Scientist: The target is a DUF1573 domain-containing protein from an Acidobacteriota bacterium.

Target sequence: MKLIFALLLLLPFNREVRYFPSILYGHILIGSGTSRYETVFTITAGNETRVAVNLFSDKGDPMNASFVDEGGKSAGAGSSFECYVIPDRPVKIKLALKPEDAEDDVAVKTGWAMVESPEQVDITAVVRITTPDGKLISRHVLGSERPPTGE

Starting minibinder: NKLTPEQKEVAGILLDAFLDVLEKSKRKKEVEEFAELAKKEMEAHGFSEKNIDQIMAAFKKLIEIKPFDDQ

Here is the predicted structure of the unmutated complex.
Amino acid sequence: MKLIFALLLLLPFNREVRYFPSILYGHILIGSGTSRYETVFTITAGNETRVAVNLFSDKGDPMNASFVDEGGKSAGAGSSFECYVIPDRPVKIKLALKPEDAEDDVAVKTGWAMVESPEQVDITAVVRITTPDGKLISRHVLGSERPPTGE
Amino acid sequence: NKLTPEQKEVAGILLDAFLDVLEKSKRKKEVEEFAELAKKEMEAHGFSEKNIDQIMAAFKKLIEIKPFDDQ
């Protein structure tokens, strides 16, 4: 965590900053019409580097999630996911509700993400919409933006 | 926070219809108009403001995510 704070203080030295202006995760549990929303980031790097995925609500406050790796195991929780990415070993991470946030029938978090790294990385995100029994309804590739550079 | 069985049935119908309209419509405004009708229907069925706000936030994000043909 101290390393991420230091990187934020040195923002002009980050080679990669990417915004995902529209993310969502959670569920609407409505019997036969239940929808689950899963946002999944895939991060690849040509050079070994650290990457941070920072989550924010629509109001701009830090937004908490559980982070789930490709094997379905917990990779932490909070408003920031930090990982180490090496060439030819992409990192895939799914956003899920923390258990305390998942108790209600309607429990959806919406907001945006900022991904940053000292090195250039390729970052994609998708939202999967599934039924209560796990059948895929739809998959959407999420748009991303880079910060405006000077002219 | 818990939906009644009637509210769950209504929400299921509205969500299924919204996803169908979202998939089939080429015009963003058509989907936005359906979302507004769905909001009114939830109000008429006594959904809490919190539940309506969360469902509408999800609809808004899905509209933002989908590319539409019109400007």

All structures and binding outcomes here come from a prediction model, and none is measured.

What does I65A do? The binder's Ile65, in helix 3, rests against the target's Ser22, His140 and Leu142.

Colleague: It is predicted to stabilize the complex, so this mutant becomes the parent. Ala65 only grazes the target's Val141 and Leu142, while the binder's N-terminus gains contacts with target Asp105. Removing a branched side chain may let the helix settle differently.

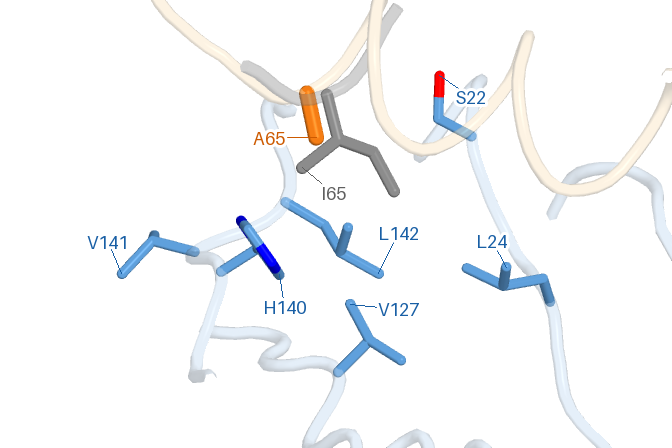
I65A near target Ser22, His140 and Leu142, with the old side chain gray, the new one orange and target residues blue. Only one of the repeated predictions is pictured each time, with dashes for its possible hydrogen bonds; the text follows the consensus of the predictions, so the two can differ.

Scientist: What about A57G with E64F, both in helix 3? Ala57 touches the target's Thr110, and Glu64 hydrogen-bonds to its Ser22.

Colleague: Predicted affinity holds about steady, and the parent stays. Gly57 nearly loses Thr110, while Phe64 lies against target Pro21 and Ser22. The ring's packing may offset the lost hydrogen bond.

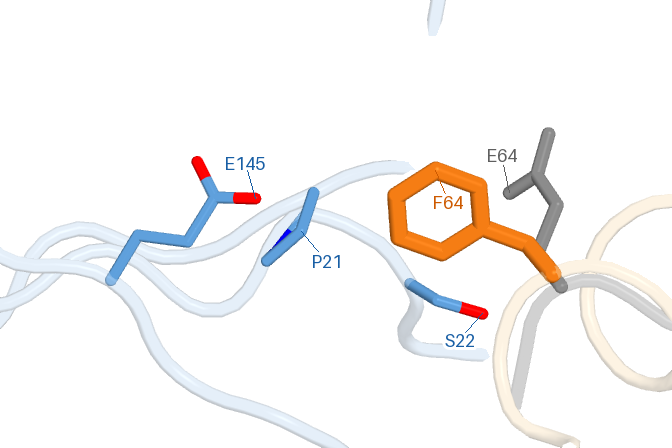
E64F beside target Pro21 and Ser22.

Scientist: And K61Y with A65V? Ala65 makes little contact. Lys61, in helix 3, forms a salt bridge with target Asp58, hydrogen-bonds to the backbone of Pro21 and Gly111, and lies against Ser22, Leu24 and Thr110.

Colleague: This mutant is far less likely to bind, by the model, which finds no reliable placement for it. Tyrosine cannot reproduce lysine's charged network, a plausible cause, though Val65 also restores branching and may share the blame.

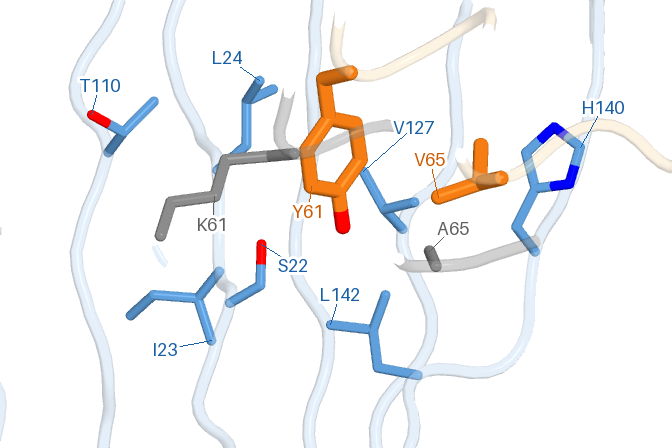
K61Y and A65V near target Ser22, Leu24, Thr110 and His140.

Scientist: How do D16Y, Q54H and E64N fare? Asp16, in helix 1, hydrogen-bonds to target Thr34, and Glu64 to Ser22. Gln54, in helix 3, touches target Val106 and bonds to the backbone of Val108.

Colleague: The calculation disfavors them. Tyr16 reaches target Ile137, His54 keeps only Val106, and Asn64 just brushes Ser22. Three hydrogen bonds disappear together, which may explain the drop, but no single mutation can be blamed.

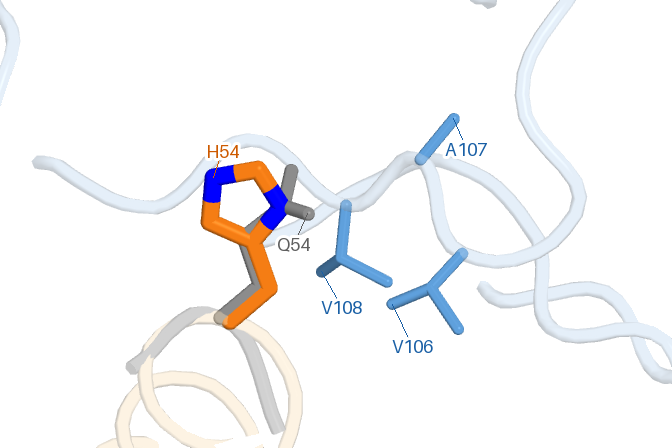
Q54H beside target Val106 and Val108.

Scientist: Take G12F with L22I. The binder's Gly12 and Leu22, in helix 1, only skim the target's Ile30 and His140, respectively.

Colleague: The pair is predicted to be harmful. Phe12 meets target Ile30 and Pro132, but Ile22 has no lasting contact. The binder's Leu15 loses target Ile28 and its Asp16 nears the like-charged Asp133, so the ring may be displacing helix 1.

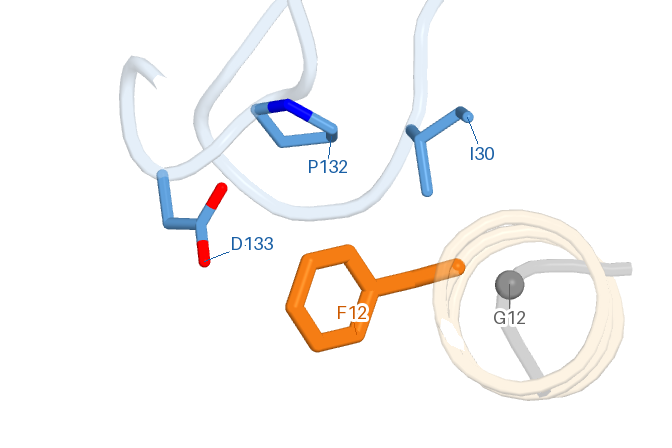
G12F near target Ile30, Pro132 and Asp133.

Scientist: What does A57M do alone, where alanine sits against target Thr110?

Colleague: Predicted affinity falls. Met57 touches the same threonine and finds no other partner, so perhaps there is little use for a long side chain here. The binder's Asp16 also loses target Thr34, but that happened with A57G and E64F at no evident cost.

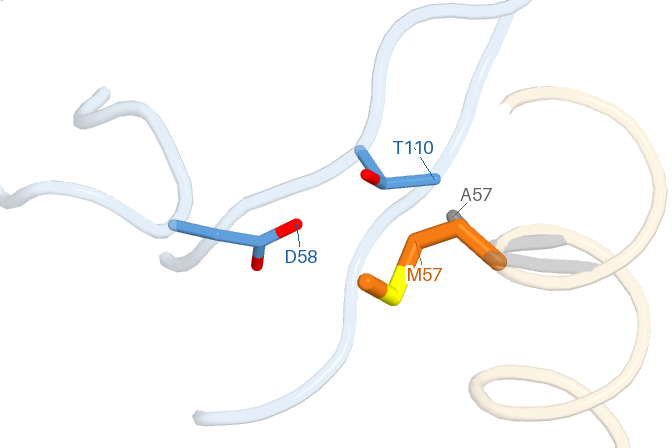
A57M beside target Asp58 and Thr110.

Scientist: Suppose A57K is paired with L15F. Ala57 meets target Thr110, and Leu15, in helix 1, meets target Ile28.

Colleague: They are predicted to destabilize the complex severely. Phe15 contacts target Ile28, Ser35, Tyr37 and Ile129, yet Lys57 hardly reaches Thr110 and the binder's Leu62 leaves target Leu24. Either larger side chain might be prying helix 3 out of position.

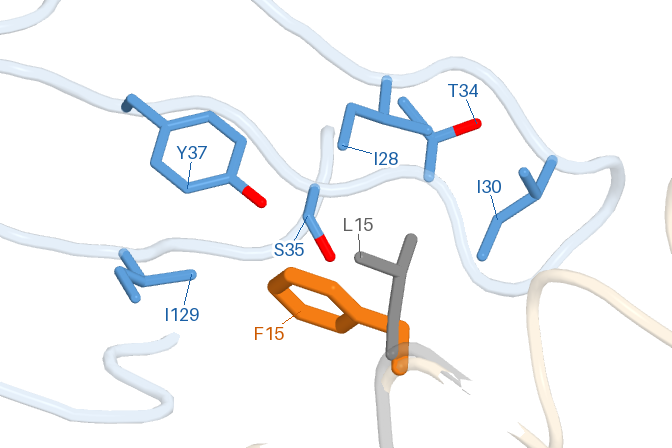
L15F among target Ile28, Ser35, Tyr37 and Ile129.

Scientist: Then K8I with I55M? Lys8, in helix 1, lies on target Ile30, and Ile55, in helix 3, on target Val106.

Colleague: These are strongly disfavored by the calculation. Ile8 keeps Ile30, while Met55 trades Val106 for Ile28. Isoleucine may fit that valine better, or the lysine's charge may matter near target Asp105; the pair doesn't separate these possibilities.

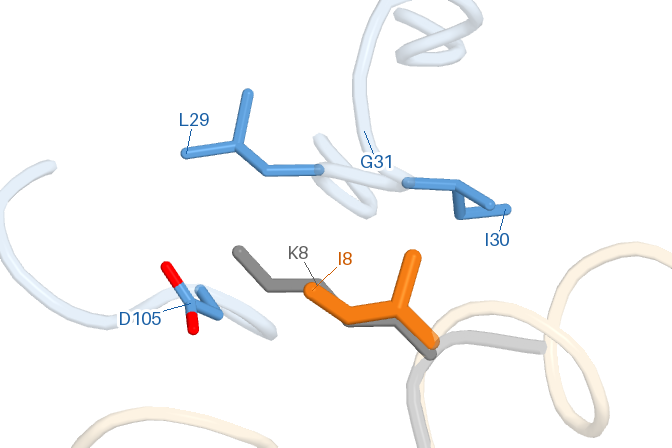
K8I near target Ile30 and Asp105.

Scientist: What happens with L15E and E64Q, given Leu15's contact with target Ile28 and Glu64's bond to target Ser22?

Colleague: Together they are predicted to be harmless but no real gain, so the parent still carries only I65A. Glu15 hydrogen-bonds to target Ser35 and Tyr37, perhaps compensating for the lost packing. Gln64 holds Ser22 without needing a charge.

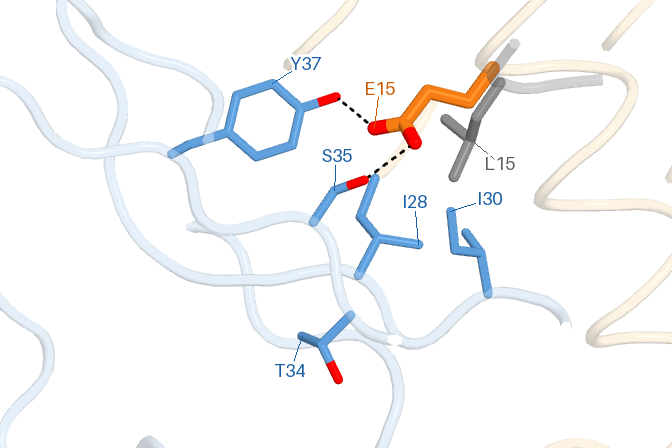
L15E near target Ile28, Ser35 and Tyr37.

Scientist: How about N1L, K2R and K50A? In the N-terminal loop, Asn1 bonds through its backbone to target Asp104 and Asp105, and Lys2 leans on Asp105. Lys50, in helix 3, forms a salt bridge with Asp104.

Colleague: Predicted affinity falls steeply. Leu1 retains only the Asp104 bond, Arg2 scarcely meets Asp105, and Ala50 has no stable partner. A looser hold on this acidic loop is a likely reason, though the salt bridge's own share is unknown.

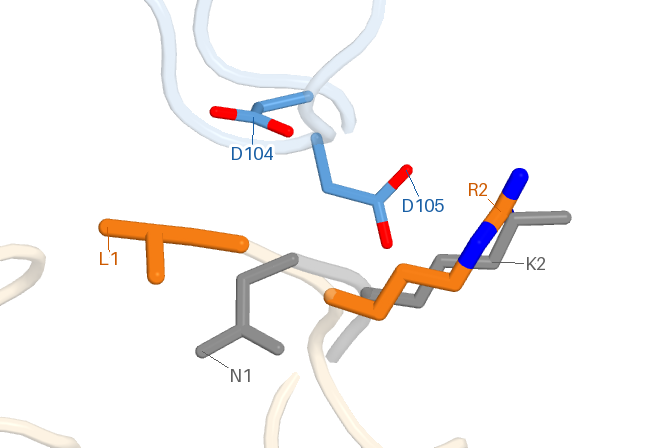
N1L and K2R beside target Asp104 and Asp105.

Scientist: Consider L3Q, A11L and A65M. Leu3, in the N-terminal loop, touches target Asp105 and Val106, with a backbone bond to Asp105. Ala11, in helix 1, only grazes target Ile30, as Ala65 does Val141 and Leu142.

Colleague: This mutant is more likely to bind, by the model, and becomes the parent. Gln3 keeps the old contacts and adds a hydrogen bond to the backbone of target Leu29. Leu11 covers target Ile28, and Met65 reaches Ser22, Val127, Arg139 and Val141. Flexible, unbranched methionine may fit where isoleucine was awkward, but any of the three could be responsible.

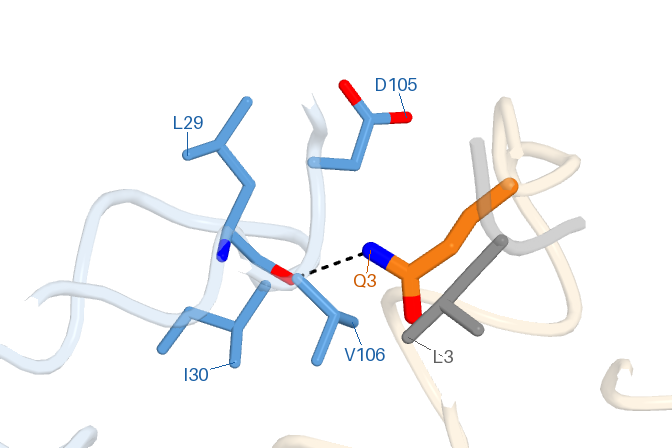
L3Q near target Leu29, Asp105 and Val106.

Scientist: What follows from L11R with I55L? Leu11 now sits on target Ile28, and Ile55 on target Val106.

Colleague: A large destabilization is predicted, with no dependable bound arrangement. Arginine would bring charge onto a hydrophobic patch, which is probably costly. Leucine also changes the shape at position 55, so both remain suspects.

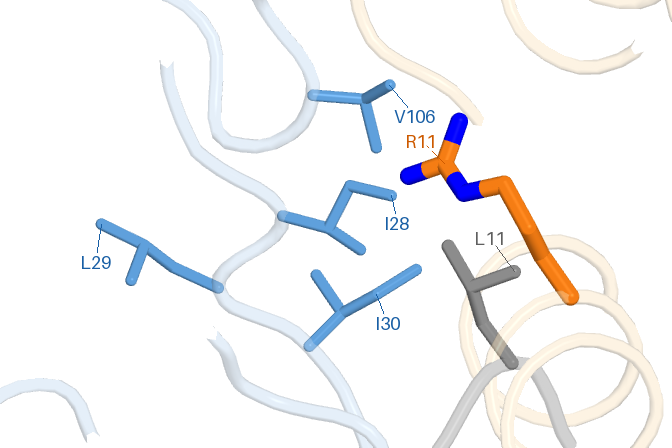
L11R near target Ile28, Ile30 and Val106.

Scientist: And A38L with Q54T? Ala38, in helix 2, makes no consistent target contact. Gln54 touches target Val106 and bonds to Val108's backbone.

Colleague: The calculation favors the pair, and both are carried into the new parent. Thr54 gives up the hydrogen bond but nestles against both valines, which may suit its short, branched shape. Leu38 stays off the interface, so any contribution from it is presumably indirect.

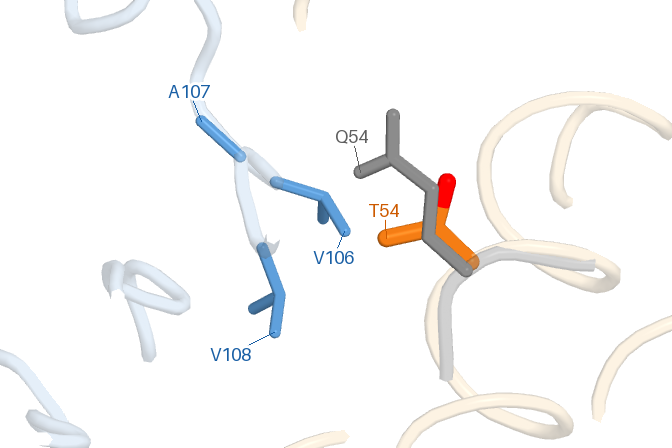
Q54T beside target Val106 and Val108.

Scientist: What does L15N do by itself? In this parent, Leu15 contacts target Ile28 and Pro132.

Colleague: It is predicted to be very harmful. Asn15 bonds to target Ser35 but loses both packing partners, and the binder's Lys8 slips off target Leu29 and Ile30. Polarity alone is an unlikely explanation, since glutamate was tolerated in an earlier parent, alongside E64Q. Asparagine may be too short to replace the packing with bonds to both Ser35 and Tyr37.

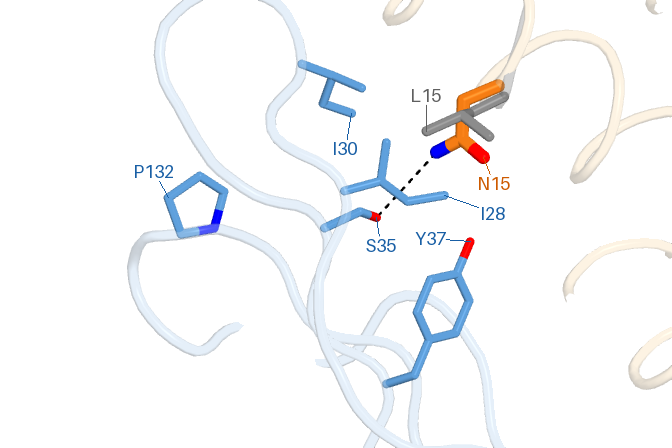
L15N near target Ile28, Ser35 and Pro132.

Scientist: How does A58L fare? The binder's Ala58, in helix 3, lightly brushes target Leu24, Val108 and Thr110.

Colleague: The model sees little difference, so the parent is kept. Leu58 settles against target Leu24 and Tyr37, while the binder's Leu15 and Asp16 lose target Pro132. The gain on one helix may cancel the loss on the other.

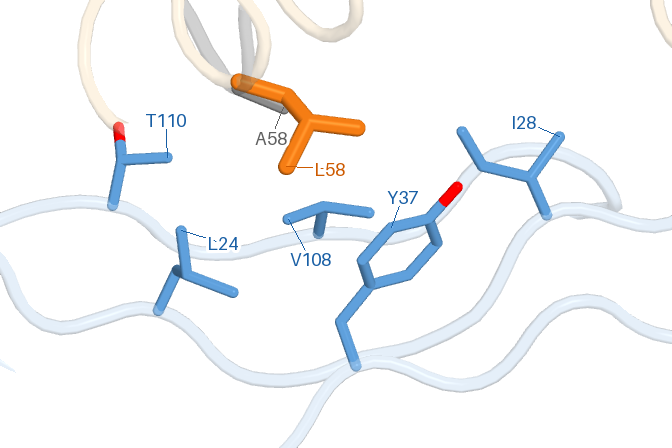
A58L among target Leu24, Tyr37, Val108 and Thr110.

Scientist: What about Q3L, T54K and A57K? Gln3 bonds to target Leu29 and Asp105, Thr54 lies against target Val106 and Val108, and Ala57 against Thr110.

Colleague: Predicted affinity drops sharply. Leu3 loses the Leu29 bond. Lys54 gains a salt bridge to target Asp104 and a bond to Val106's backbone, but leaves Val108, and Lys57 only skims target Asp58 and Thr110. The new polar contacts apparently cannot make up for the lost fit, though the three effects are entangled.

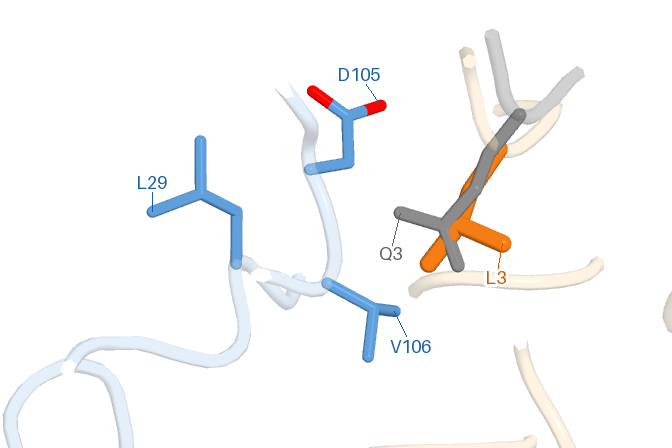
Q3L near target Leu29, Asp105 and Val106.

Scientist: Which design is best overall, and what does this target want?

Colleague: The best carries L3Q, A11L, A38L, Q54T and I65M relative to the start. It is predicted to be far more likely to bind, and its interface is modelled with confidence.

Final sequence: NKQTPEQKEVLGILLDAFLDVLEKSKRKKEVEEFAELLKKEMEAHGFSEKNIDTIMAAFKKLIEMKPFDDQ

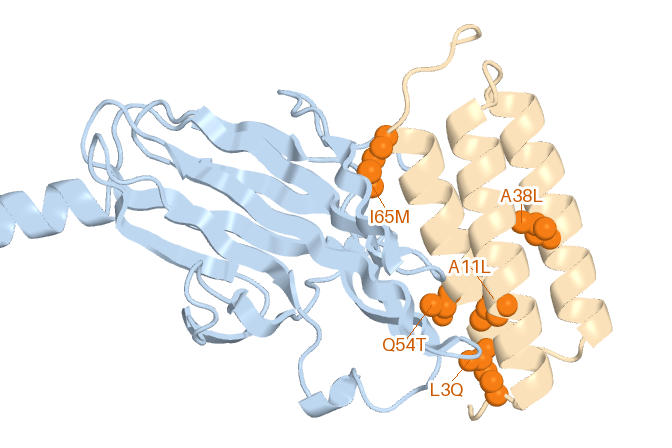
The whole final complex, with the target pale blue, the binder pale orange and side chains that differ from the start as orange spheres.

Colleague: The predictions favor hydrophobic side chains laid across the target's strands: the binder's Leu11 and Leu15 on Ile28, Leu19 on Ile129 and Thr131, Thr54 on Val106 and Val108, Ile55 on Val106, and Leu62 on Leu24 and Ile129. At position 65, alanine and methionine both appear in mutants with higher predicted affinity.

Polar anchors surround this patch. The favored design has Lys61 pairing with target Asp58 and nearby backbone, Lys50 with Asp104, and Gln3 linking Leu29 and Asp105. Position 64 appears to accept glutamate, glutamine or phenylalanine.

The predictions argue against asparagine at binder position 15 and a long side chain at 57, where alanine or glycine seems to fit. Arginine at 11, phenylalanine at 12 or 15, and replacements for Lys8, Lys50, Ile55 or Lys61 also look risky, though that evidence comes only from combined mutations. Extra contacts alone do not reliably raise predicted affinity, particularly when existing ones are lost.